# Reading a nanobody's interface with a universal stress protein

The starting design is a nanobody modelled against a helical face of a universal stress protein from Candidatus Nitrosotenuis sp.

Target: MNVKKILVPLDGSNCSKRALNLAISLAKNKDITISGINVLKIPMVYTNKIKKQAKIFSEIIIDDASETAKRNEIPFKTRIISNGYAGKEIVQYAEKNKFDLIIMGSRGPHPIAEMFLGSIANYVVTKSKIPVMIVK

Starting nanobody: QVQLVESGGGLVQAGGSLRLSCAASGSISNRKWDGWYRQAPGKERELVAAIFSSDGDTYYADSVKGRFTISRDNAKNTVYLQMNSLKPEDTAVYYCAAWGRRDGQRYWGQGTQVTVSS

Predicted starting complex, target first:
Amino acid sequence: MNVKKILVPLDGSNCSKRALNLAISLAKNKDITISGINVLKIPMVYTNKIKKQAKIFSEIIIDDASETAKRNEIPFKTRIISNGYAGKEIVQYAEKNKFDLIIMGSRGPHPIAEMFLGSIANYVVTKSKIPVMIVK
Amino acid sequence: QVQLVESGGGLVQAGGSLRLSCAASGSISNRKWDGWYRQAPGKERELVAAIFSSDGDTYYADSVKGRFTISRDNAKNTVYLQMNSLKPEDTAVYYCAAWGRRDGQRYWGQGTQVTVSS
């Protein structure tokens, strides 16, 4: 397998942080770039304050990931998407930008007790033509 | 470039309060946001609260919303975390952090222990 570009969806959850760490481990001492993507979680009814809080949270998530990659000397690119369903946006971004692998957490930040695979991860696994690695 | 010194940790009974302080070196205009993280034994370090330099907007982790308040005194170049209604699960080493605006790096303090007994 000739992996050059890895996409890591980031949502602030521990699973997504472990997914990033795995991607970094795979990229170490290789010619591999990692891109972190965050899709804003804006409720259907929102105010300017709610939208601003979502952007603030996304900036913190992306800053934290960028620093982690920088400490490990891994080339890291970032993208925040402000609209759409996260699963769809992740798949479309990965395919449009010709990523070789998606590494993502199995669950979001607020899992339910019986959840095996979060709805975003399930969508990505089901719809992606690009290999998907799920990190618990 | 940015040095951070925490104070105010200690032992407190459940339901009590503590105020953490973080004295920063350098100009606030050189920092994008300041914040507090915590790390309990055997757990990953987690963001607790943040305050942005541009307009003072704040962020709180769900586990501390309504109990903790982050604030800043620009004259003293100091960031505070007021912790109220403390629970045993708040026991952790608390770290002050700042995000460098120009270099894109996060700077850490040495940490201060907070212990909440029942």

Every structure and outcome here is a model's prediction, not a measurement. Residues are numbered sequentially along each chain, not by an antibody scheme.

The binder's Trp33, Leu47, Phe52 and Tyr59 cover a hydrophobic patch formed by the target's Ile56, Phe57 and Ile60. Around it, the binder's Lys32, Asp55, Asp57 and Arg106 form salt bridges, while its Trp99 lies against target Asp63 and Glu67. Each round makes swaps in the working design, the best nanobody so far, and is judged against it.

## CDR1, CDR3 and the acidic stretch

Does K32Y weaken binding?

Prediction: Yes, severely. Lys32, in the binder's CDR1, forms a salt bridge with target Asp63. Tyrosine is bulkier and uncharged, and the variant has no reliable pose, plausibly because that pairing is gone. Lys32 stays.

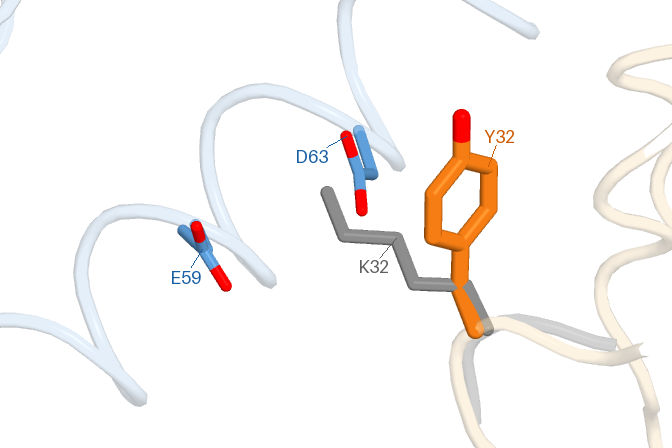
K32Y laid onto the earlier pose near target Glu59 and Asp63, with the old side chain gray, the new one orange and target residues blue. Dashes in these pictures mark polar contacts in a single prediction; some don't hold up in repeat predictions, and the text doesn't count them.

How would you describe the impact of G104V with R106L on binding?

Prediction: Positive, most likely. In CDR3, Gly104 has no steady contact, whereas valine rests against target Ser66 and Lys70. Leu106 only grazes target Asp64 and Glu67, giving up arginine's salt bridges but also its proximity to the like-charged target Arg71. Binder Tyr59 loses contact with target Ile60. New packing or reduced repulsion could explain the gain, and both swaps enter the working design.

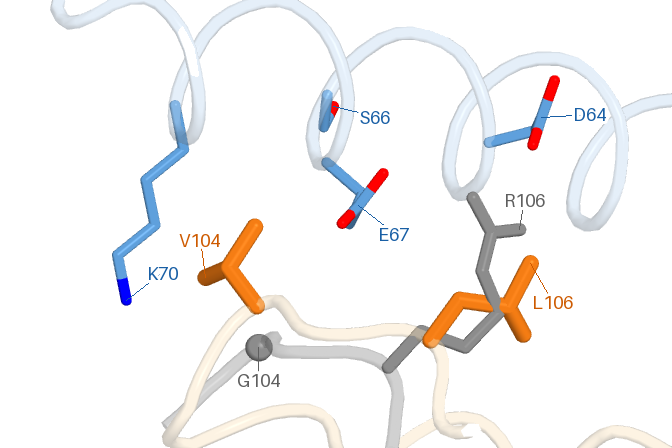
G104V and R106L beside target Asp64, Ser66, Glu67 and Lys70.

With W33L and Y59W, is binding tightened or loosened?

Prediction: Greatly loosened, by the look of it. Binder Trp33 packs against target Ile60 and hydrogen-bonds to Asp63, a bond leucine's side chain cannot make. In CDR2, tryptophan needs more room than Tyr59 occupies against target Phe57. No dependable pose emerges, either swap could be responsible, and both are dropped.

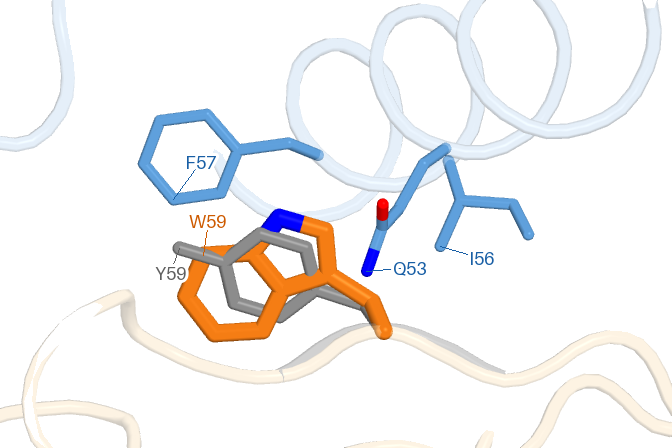
Y59W laid onto the earlier pose near target Gln53, Ile56 and Phe57.

Is K32T harmful or helpful to the complex?

Prediction: Very harmful. In the working design, Lys32 bridges to both Glu59 and Asp63 of the target. Threonine offers neither its charge nor its reach, and the model finds no convincing placement. Since a small replacement fares badly too, tyrosine's bulk is unlikely to be the whole explanation. Lysine remains.

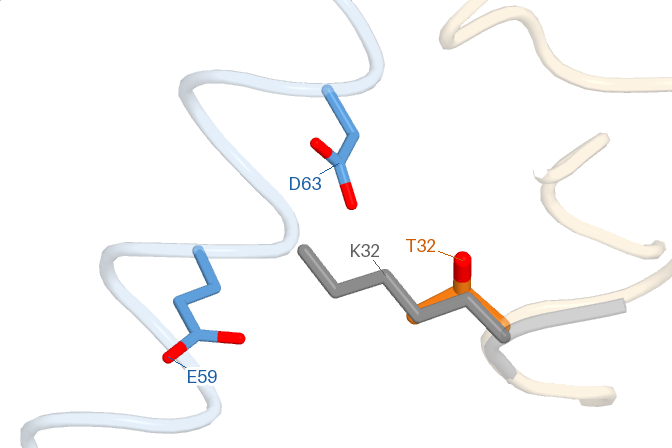
K32T laid onto the earlier pose near target Glu59 and Asp63.

How does V104D alter the way the binder recognises the target?

Prediction: Recognition worsens. Aspartate loses valine's packing on target Ser66 and Lys70, and the pose shifts. Binder Tyr37 gains a hydrogen bond to target Asp64, and binder Tyr59 regains target Ile60. However, the binder's Phe52, Asp57 and Asp103 lose their links to target Glu59, Lys52 and Lys70, respectively. A carboxylate seems ill suited to this largely acidic stretch, so valine is kept.

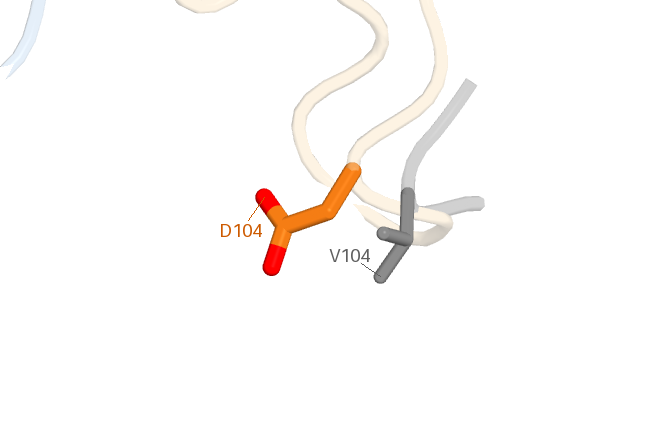
V104D with the old binder laid onto the new pose, where no target residue is near enough to draw.

Would Q105R disrupt binding?

Prediction: No, it enhances binding. Both glutamine and arginine at this CDR3 position merely brush target Glu67, so the contacts do not explain the gain. Longer-range attraction to the acidic surface is one possibility. Arg105 joins the working design.

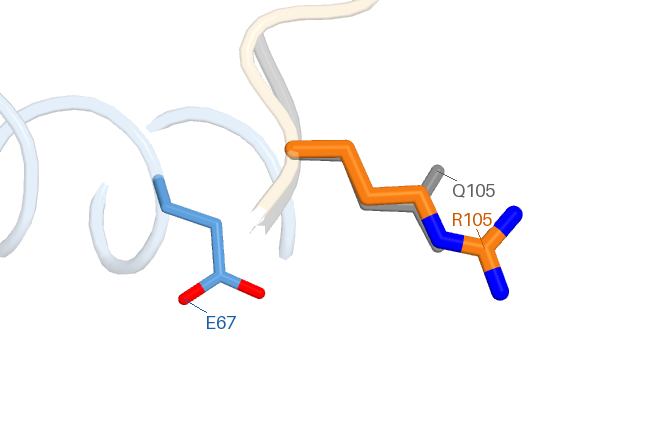
Q105R beside target Glu67.

## CDR2 and the neighbouring loops

Do K32V and Y59F together weaken binding?

Prediction: Yes, drastically. Valine removes Lys32's salt bridges to target Glu59 and Asp63, along with its packing on Asp63. Phenylalanine retains the ring that Tyr59 sets against target Phe57, but lacks the hydroxyl. The variant has no trustworthy pose and is discarded. Earlier rounds make the lysine the likelier cause, leaving Y59F alone untested.

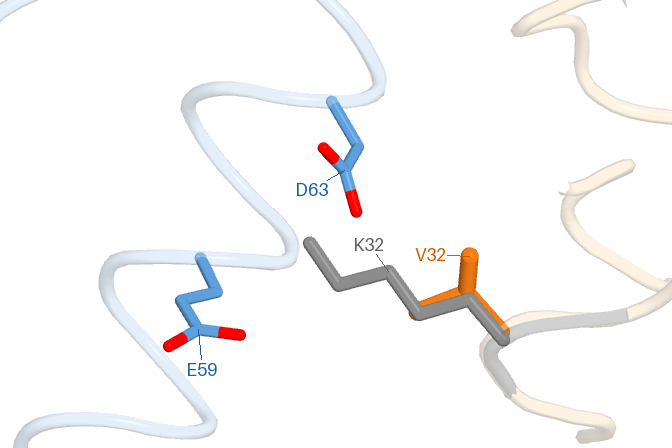
K32V laid onto the earlier pose near target Glu59 and Asp63.

What is the impact of T58I with W99T on binding?

Prediction: Strongly negative, most likely. Binder position 58 hydrogen-bonds to target Gln53 through its backbone, and isoleucine preserves that. In CDR3, Trp99 spreads across target Asp63 and Glu67, while threonine scarcely reaches Asp63. Losing the broad ring is the more apparent cost, though the swaps are not separated. Neither is kept.

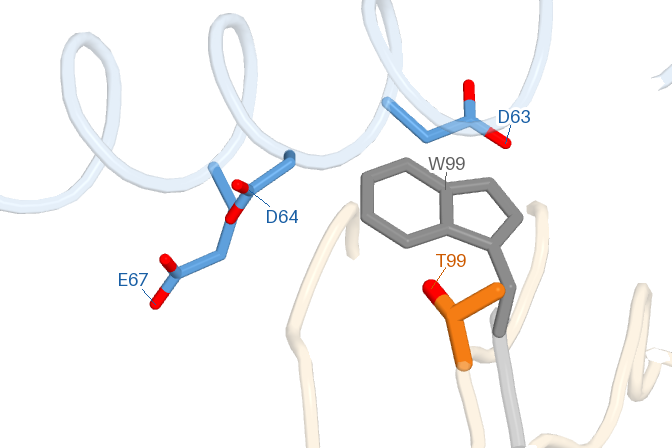
W99T beside target Asp63, Asp64 and Glu67.

With Y59N and D103N, is binding tightened or loosened?

Prediction: Much loosened, it appears. Binder Tyr59 packs against target Phe57, but the smaller, polar asparagine only skims target Gln53, Ile56, Phe57 and Ile60. Binder Asn103 retains aspartate's backbone hydrogen bond to target Lys70. Poorer cover of the hydrophobic patch may be to blame, although removing a negative charge near Lys70 could contribute. The working design stands.

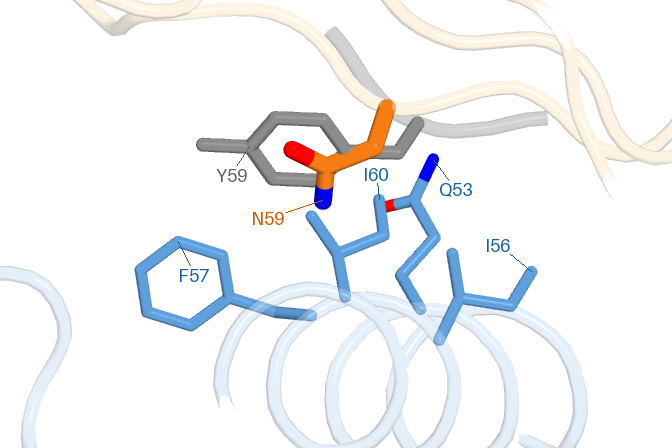
Y59N beside target Gln53, Ile56, Phe57 and Ile60.

Is I28V with W99Y harmful or helpful to the complex?

Prediction: Helpful. Position 28, in CDR1, has no steady target contact either way. Tyr99 maintains tryptophan's packing on target Asp63 but lets go of Glu67. A smaller, more polar ring may suit this charged surface, but the contacts show no clear gain, and I28V could play a part. Both swaps carry forward.

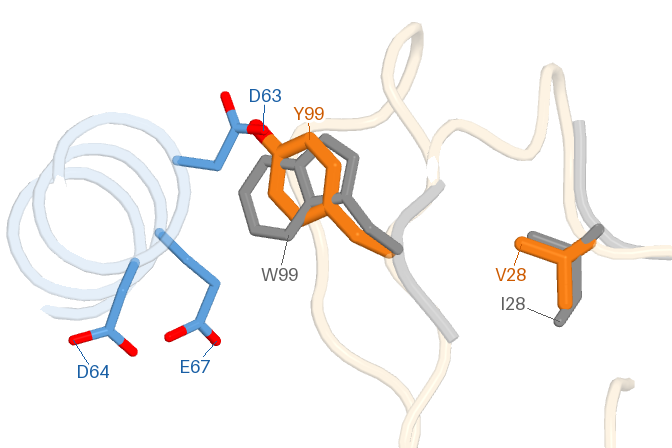
W99Y and I28V, shown with target Asp63, Asp64 and Glu67.

How does Y99K alter recognition of the target?

Prediction: Recognition worsens. Lysine still packs on target Asp63 but forms no salt bridge, and binder Asp103 loses its backbone hydrogen bond to target Lys70. Perhaps a rigid ring supports CDR3 better than a flexible chain does. An opposite charge does not guarantee a gain, and Tyr99 stays.

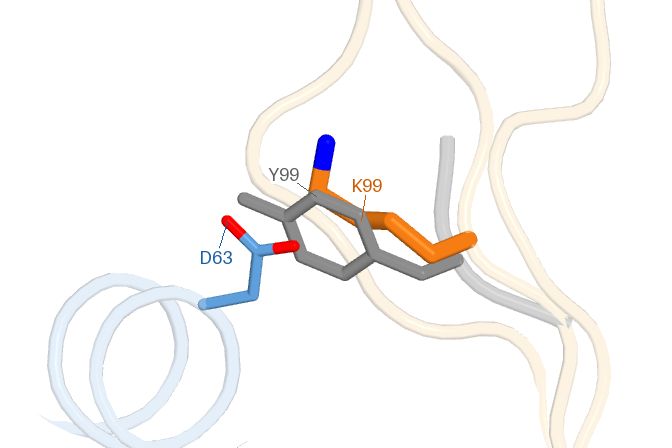
Y99K beside target Asp63.

## The hydrophobic patch and its surroundings

Would F52V, Y59K and V104E together disrupt binding?

Prediction: Yes, binding is badly disrupted. Binder Phe52 packs on target Ile56, Glu59 and Ile60, whereas valine reaches only Ile56. Lys59 still meets target Phe57, but brings a charge to a nonpolar spot. Glu104 forfeits valine's contacts with target Ser66 and Lys70, and binder Asp57 slips off target Ile56. The loss cannot be assigned to one swap, and all are dropped.

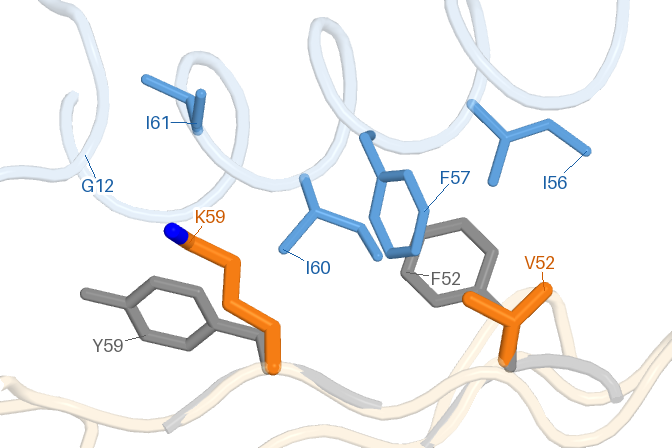
Y59K and F52V, with the old binder laid onto the new pose, near target Gly12, Ile56, Phe57, Ile60 and Ile61.

Do F52I, S53A and D55N together weaken binding?

Prediction: No, they strengthen it. Of phenylalanine's partners, Ile52 retains only target Ile56. Binder position 53 has no steady contact before or after, and Asn55 gives up aspartate's salt bridge to target Lys52. Binder Asp57 also leaves target Ile56, but binder Tyr59 now packs there, and binder Tyr60 gains a backbone hydrogen bond to target Gln53. CDR2 may simply settle better as a whole. All three swaps enter the working design.

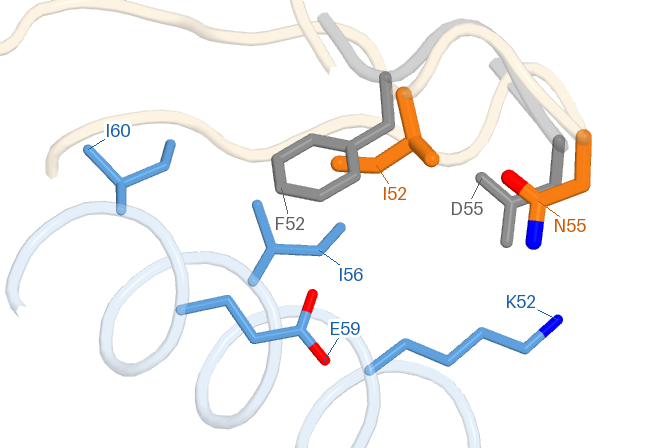
F52I and D55N beside target Lys52, Ile56, Glu59 and Ile60.

How would you describe the impact of I52L on binding?

Prediction: Negligible, most likely. Isoleucine and leucine are equally sized hydrophobic residues, and both rest against target Ile56, so the branching pattern seems unimportant here. Ile52 is retained.

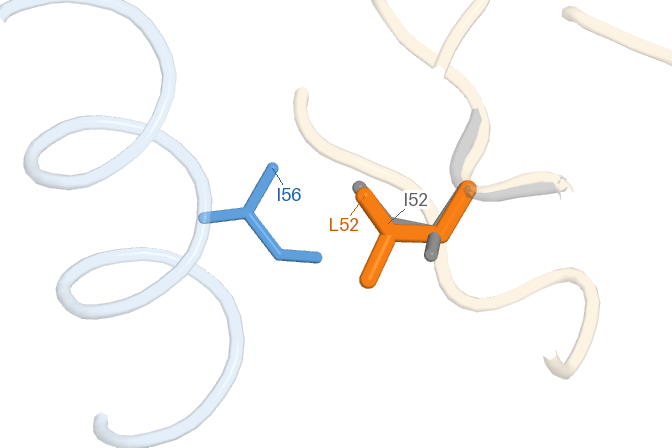
I52L beside target Ile56.

With I52L and V104D, is binding tightened or loosened?

Prediction: Loosened, by the look of it. Leu52 again packs on target Ile56. Asp104 trades valine's packing on target Ser66 and Lys70 for glancing contact with Glu67 and Lys70. Because I52L alone is about neutral and V104D alone is unfavourable, the aspartate is the probable cause. Neither swap is kept.

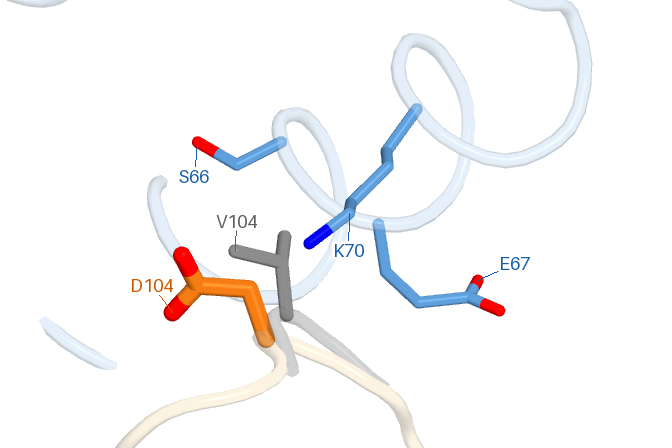
V104D beside target Ser66, Glu67 and Lys70.

## The whole interface

The best design overall carries I28V, F52I, S53A, D55N, W99Y, G104V, Q105R and R106L. It is predicted to bind far better than the starting nanobody, with a confidently modelled interface.

Final nanobody: QVQLVESGGGLVQAGGSLRLSCAASGSVSNRKWDGWYRQAPGKERELVAAIIASNGDTYYADSVKGRFTISRDNAKNTVYLQMNSLKPEDTAVYYCAAYGRRDVRLYWGQGTQVTVSS

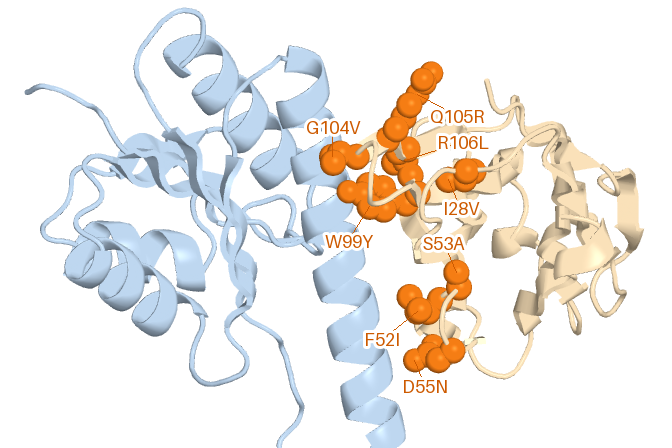
The final complex, with the target pale blue, the binder pale orange and side chains that differ from the start as orange spheres.

What does this target want from a binder? At its acidic Glu59 and Asp63, the predictions favor the long, positive side chain of binder Lys32, since every variant lacking it loses a reliable pose. They also favor an aromatic ring at binder position 99 against Asp63, and arginine at 105 near Glu67.

Over target Ile56, Phe57 and Ile60, they favor nonpolar cover from the binder's Trp33, Leu47, Tyr59 and an isoleucine or leucine at 52. Trp33 and Tyr59 look worth preserving, though neither is changed alone. At the edges, binder Val104 packs on target Ser66 and Lys70, binder Asp57 pairs with target Lys52, and the backbones of binder Tyr60 and Asp103 bond to target Gln53 and Lys70.

The predictions argue against replacing the binder's Lys32, putting an acid at 104, or giving up the ring at 99. Salt bridges need judging one by one, because the favored design does without those first made by binder Asp55 and Arg106.